# Editing a minibinder against a PTS transporter IIA subunit

The target is the PTS lactose/cellobiose transporter subunit IIA from Erysipelotrichia.

Target sequence: MHGLELISFKIINHVGAARDKFIEAIAAAKKNDFPLAEKLLKEGEAQFIIGHRAHTELIQQDVRSESVVMSLLLTHAQDQLMSAEAFKIIASELIDVYKRINNV

Starting binder sequence: SPSARRQRIRTRTVEAIEAAIANDDAIPDALQYVQDMIDLVRAIGDPGDRPLLTMLLLARLFLRQLRRERRAAARARQ

All structures and effects on binding described here come from computational predictions, not from measurements.

1. The first edit is Ala72→Arg, at a position in the binder's third helix that has no stable contact with the target. The design is predicted to bind more tightly than the starting binder and becomes the working design. Arg72 finds no lasting partner either, so the contacts do not explain the gain.

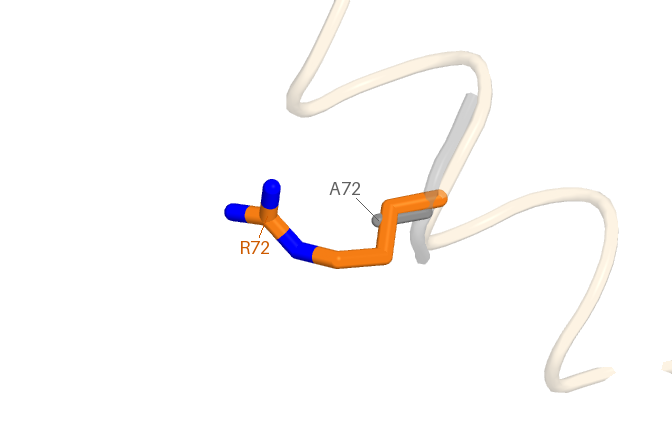
Ala72→Arg, with no target residue near enough to draw; close-ups show the old side chain in gray, the new one in orange and target residues in blue. Only one of the repeated predictions is pictured each time, with dashes for its possible hydrogen bonds; the text follows the consensus of the predictions, so the two can differ.

2. Gln7→Lys changes a residue in the binder's first helix that hydrogen-bonds to target Asn13. The edit is predicted to be harmful and is dropped. Lys7 makes no lasting contact, and binder Arg10 shifts a hydrogen bond from the backbone of target Gly16 to that of Asn13. Glutamine's amide, which can both donate and accept hydrogen bonds, probably suits asparagine better than lysine's amine does.

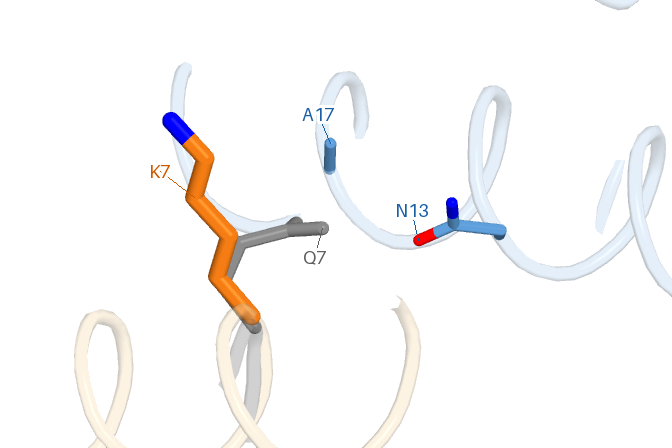
Gln7→Lys, with target Asn13 and Ala17.

3. Pro51→Met replaces a third-helix proline that rests against target Gln80 and forms a backbone hydrogen bond with target His76. Binding is predicted to be much weaker, so Pro51 stays. The variant cannot be placed reliably on the target. Proline's compact, rigid ring may set a local shape that a long, flexible methionine cannot hold.

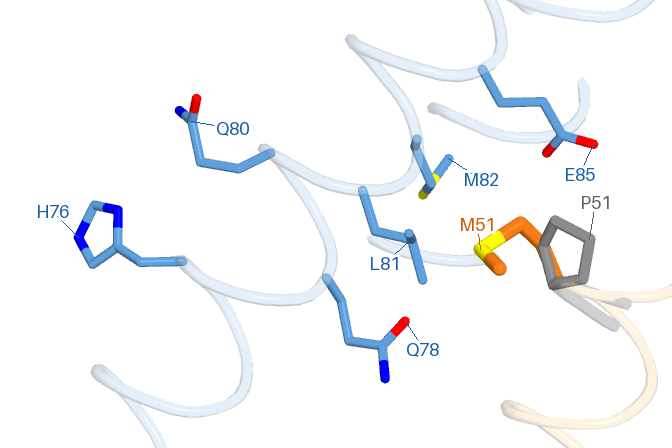
Pro51→Met, with nearby target residues including His76, Gln80 and Leu81.

4. This design combines Glu18→Ala and Glu69→Asn. Binder Glu18 lies against target Leu6 and forms a salt bridge with target Lys10, while binder Glu69 hydrogen-bonds to target His2. The pair is predicted to be very harmful and is discarded. No dependable bound structure emerges, and this design alone cannot show which edit is responsible.

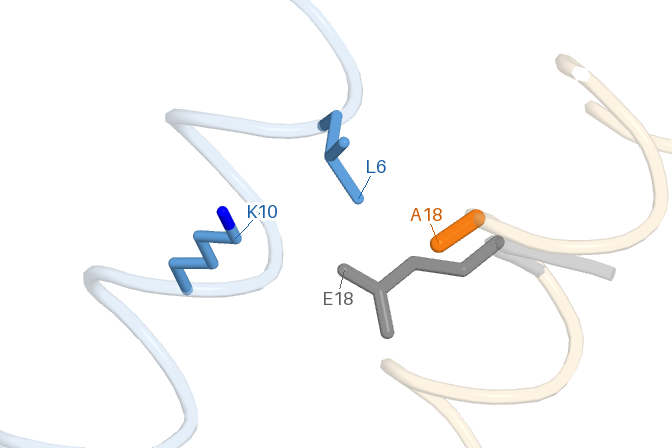
Glu18→Ala, with target Leu6 and Lys10.

5. Glu69→Ser alters only the binder residue that hydrogen-bonds to target His2. The design is predicted to bind much more weakly, and Glu69 is retained. The new contacts are uncertain, but serine is short and uncharged and may fail to reach the histidine. Asparagine is also shorter than glutamate and neutral, so the same loss could account for design 4.

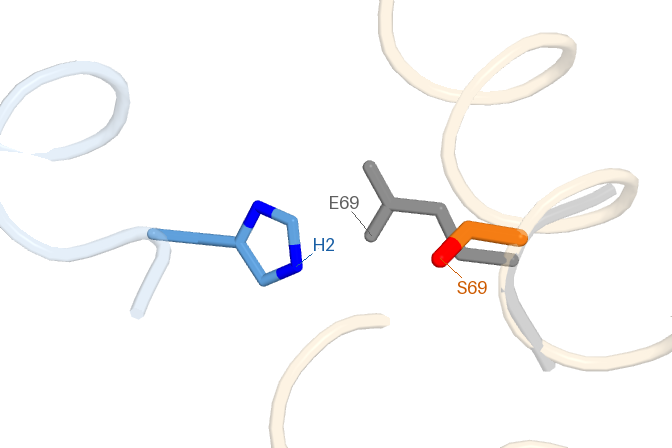
Glu69→Ser, with target His2.

6. Ser3→Asn is paired with Glu18→Pro. Binder Ser3 sits against target Asp20 and hydrogen-bonds to target Glu24, while binder Glu18 meets target Leu6 and Lys10. Together the edits are predicted to be strongly harmful, and neither is kept. The binder's placement is unresolved. Proline lacks the backbone NH that a helix uses for hydrogen bonding, which makes it a suspect, though Asn3 may also contribute.

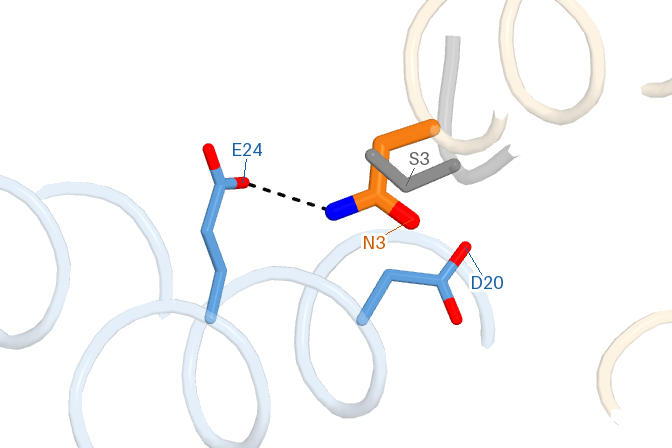
Ser3→Asn, with target Asp20 and Glu24.

7. Gln65→Glu puts a negative charge on a third-helix residue that only grazes target Ser67 and Val69. Predicted to bind much more tightly, this becomes the working design. Glu65 just brushes Val69, and binder Leu58 loses its contact with target Phe9. Neither change explains so large a gain, although an electrostatic effect is possible.

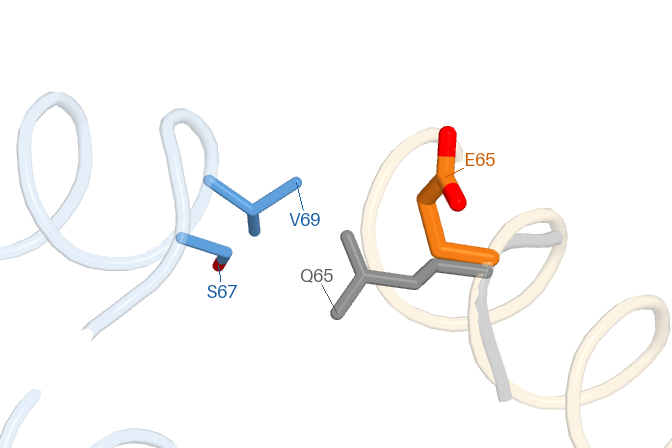
Gln65→Glu, with target Ser67 and Val69.

8. Leu61→Ile reshapes a third-helix side chain that leans on target Val69. The edit is predicted to be harmful, so leucine remains. Ile61 still meets Val69, but binder Phe62 no longer does, while binder Gln7 picks up target Ala17. Branching closer to the backbone may disturb the hydrophobic fit around Val69.

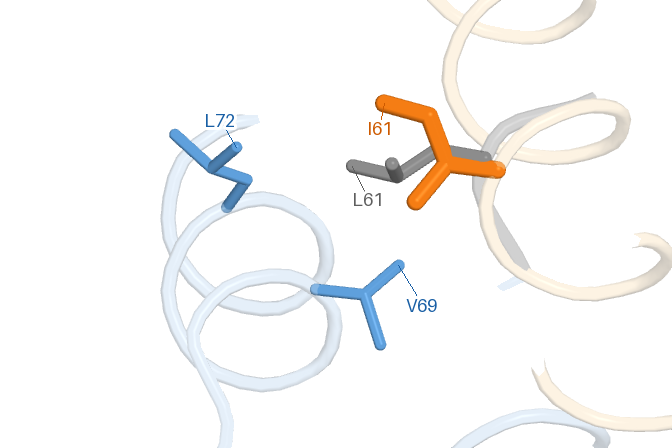
Leu61→Ile, with target Val69 and Leu72.

9. Arg10→Lys exchanges one positive residue for another in the first helix, where arginine lies along target Asn13 and Gly16 and forms a salt bridge with target Asp20. The design is predicted to bind far more weakly and is set aside. Lys10 keeps the salt bridge and the Asn13 contact but loses Gly16. Binder Ser3 also slips off Asp20, while binder Leu58 regains target Phe9. Charge alone seems insufficient here: arginine's broad, flat end probably covers the surface beside the glycine better.

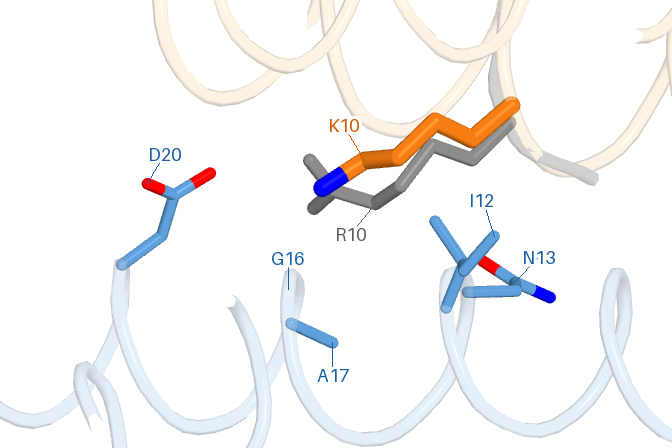
Arg10→Lys, with target Ile12, Asn13, Gly16, Ala17 and Asp20.

10. Thr54→Val swaps a hydroxyl for a methyl group on a third-helix residue that touches target His76. This edit is predicted to be helpful and joins the working design. Val54 touches the same histidine and adds no new partner. A similarly shaped but fully nonpolar side chain may be easier to bury against the ring.

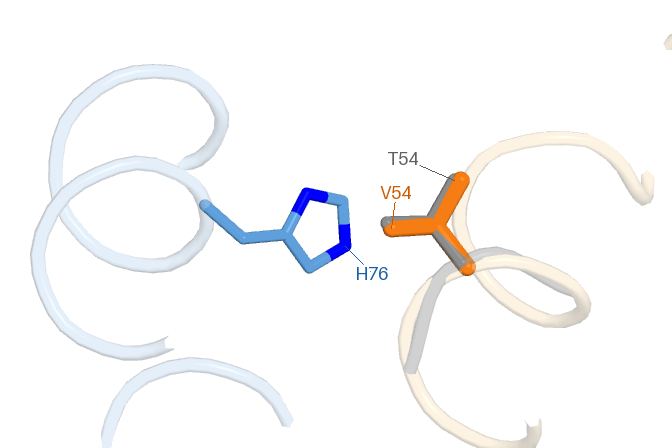
Thr54→Val, with target His76.

11. Ala19→Glu, in the first helix, comes with Ala22→Pro, in the loop that follows. Neither alanine has a persistent target contact. Tighter binding is predicted, and both edits are carried forward. The new residues also stay off the target, but binder Ile21 now reaches target Leu6. The pair may subtly reposition the end of the helix, though neither edit can be credited separately.

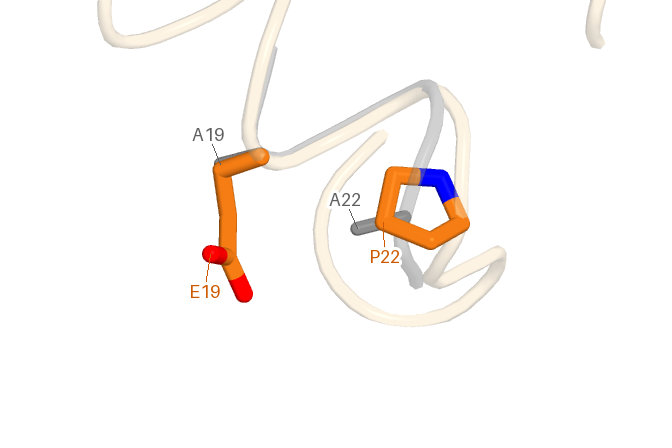
Ala19→Glu and Ala22→Pro, with no target residue near enough to draw.

12. Thr11→Asn changes a first-helix residue in only glancing contact with target Asn13. The edit is predicted to be harmless but of no clear benefit, so the working design keeps threonine. Asn11 does form a hydrogen bond to Asn13. Such a bond may merely repay the cost of taking both polar groups away from water.

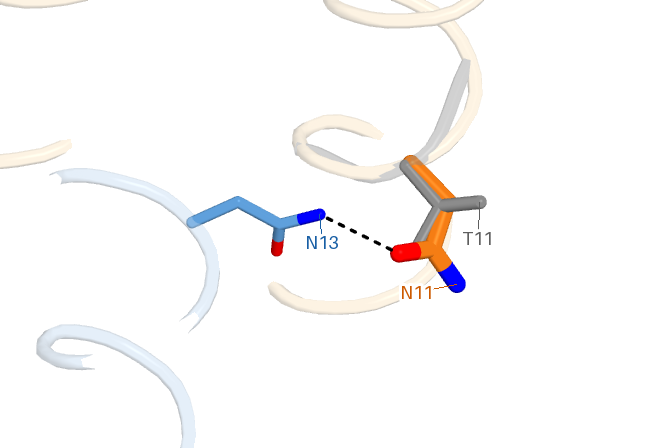
Thr11→Asn, with target Asn13.

13. Glu18→Ala is now made alone, replacing the side chain that touches target Leu6 and pairs with target Lys10. Predicted binding is about the same, and the working design is unchanged. Ala18 keeps the Leu6 contact without the salt bridge, which therefore seems dispensable. This points toward Glu69→Asn as the problem in design 4, although the binder has changed elsewhere since then.

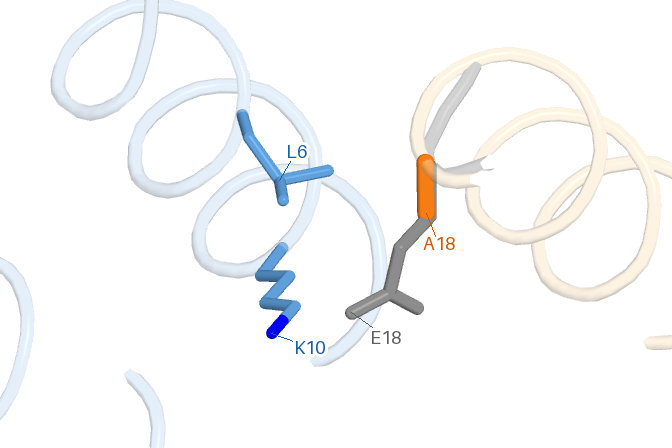
Glu18→Ala, with target Leu6 and Lys10.

14. Leu61→Val shortens the binder side chain beside target Val69. The design is predicted to bind more weakly and is not adopted. Val61 still touches Val69, so no lost partner explains the result. Both valine and isoleucine branch at the beta carbon, which suggests that this position prefers leucine's shape or its greater tendency to form a helix.

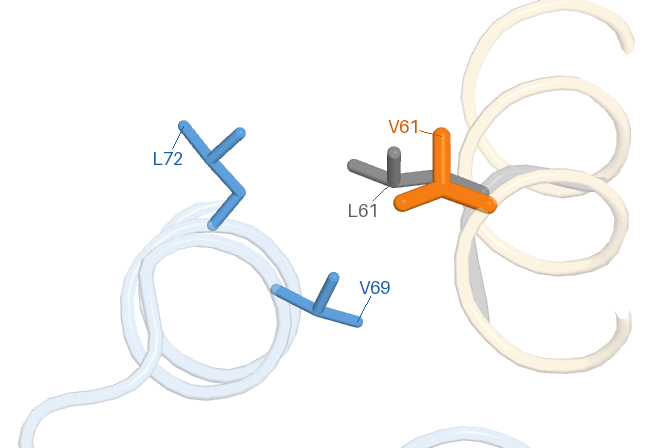
Leu61→Val, with target Val69 and Leu72.

15. Ile17→Met and Glu18→Tyr alter neighbors in the first helix. Binder Ile17 rests on target Phe9, and binder Glu18 contacts target Leu6 and Lys10. The combination is predicted to be very harmful and is dropped. Met17 touches Phe9 and Leu6, Tyr18 keeps Leu6 without the salt bridge, and binder Val14 loses Lys10. Since alanine gives up that salt bridge harmlessly, tyrosine's bulk or methionine's different shape is a likelier cause, but their effects cannot be separated.

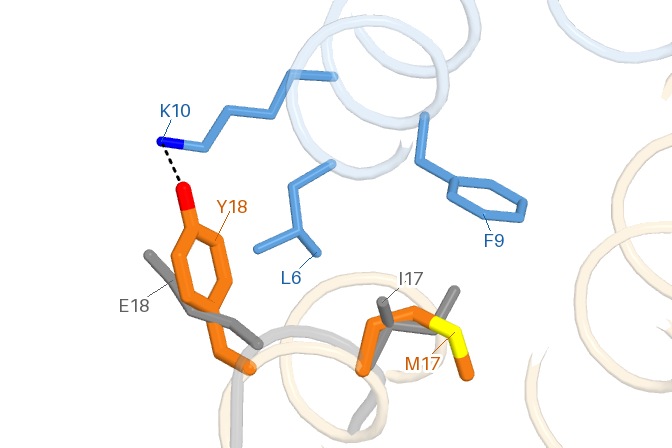
Ile17→Met and Glu18→Tyr, with target Leu6, Phe9 and Lys10.

16. Glu18→Pro is tried by itself at the position facing target Leu6 and Lys10. The design is predicted to bind much more weakly, so Glu18 stays. Its bound arrangement is too uncertain for contacts to be read. Because alanine is tolerated here, proline probably acts by distorting the helix, which could also explain design 6.

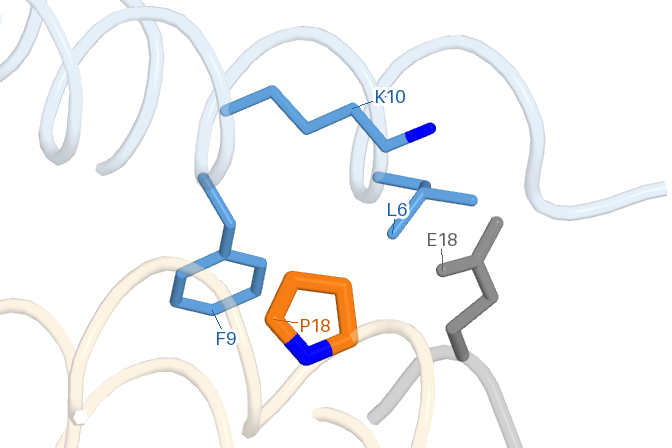
Glu18→Pro, overlaid on the working design's pose, with target Leu6, Phe9 and Lys10.

17. Phe62→Gln replaces a third-helix aromatic ring nestled among target His2, Glu5, Phe9 and Val69. The edit is predicted to be severely harmful, and phenylalanine is kept. No trustworthy complex is obtained. A flexible, polar glutamine probably cannot fill the space between these residues as the ring does.

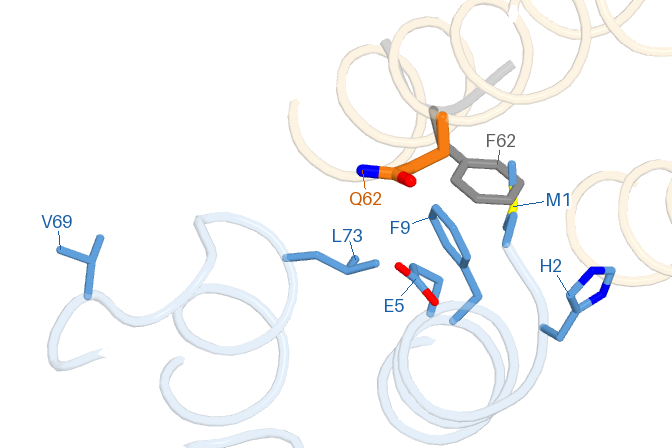
Phe62→Gln, with nearby target residues including His2, Glu5, Phe9 and Val69.

The best design overall is design 11, which carries Ala19→Glu, Ala22→Pro, Thr54→Val, Gln65→Glu and Ala72→Arg. It is predicted to bind much more tightly than the starting binder, and its interface is modelled with confidence.

Final binder sequence: SPSARRQRIRTRTVEAIEEAIPNDDAIPDALQYVQDMIDLVRAIGDPGDRPLLVMLLLARLFLRELRRERRRAARARQ

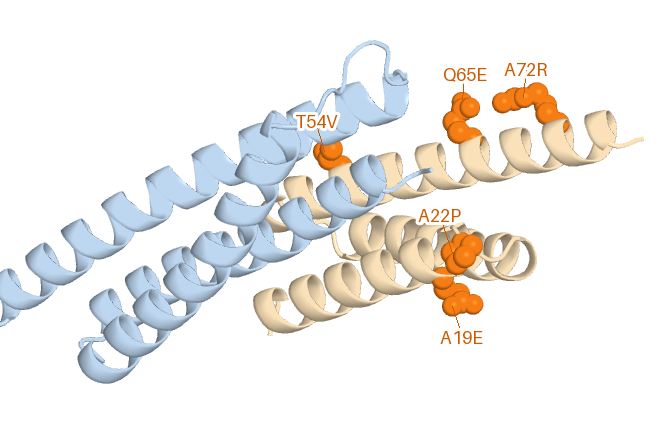
The final complex, with the target in pale blue, the binder in pale orange and the side chains that differ from the start as orange spheres.

Against this target, the predictions favor a binder that presents two helices with both polar and hydrophobic contacts. On the first helix, they favor arginine at position 10, spanning target Asn13, Gly16 and Asp20, and glutamine at 7 to hydrogen-bond with Asn13. On the third, they favor proline at 51 and nonpolar valine at 54 by target His76, leucine at 61 against target Val69, an aromatic ring at 62 beside target Phe9, and glutamate at 69 for target His2. Binder Val14, Ile17, Met55 and Ala59 also surround Phe9, though none is tested alone.

Outside these main contacts, the predictions favor binder Glu65 especially, along with Arg72 and the Glu19 and Pro22 pair, for reasons the contacts leave unclear. They are largely indifferent to the salt bridge at binder position 18 and to an added hydrogen bond at 11. The substitutions they argue against are lysine at 7 or 10, proline at 18, methionine at 17 combined with tyrosine at 18, methionine at 51, beta-branched residues at 61, glutamine at 62, and a short, neutral side chain at 69.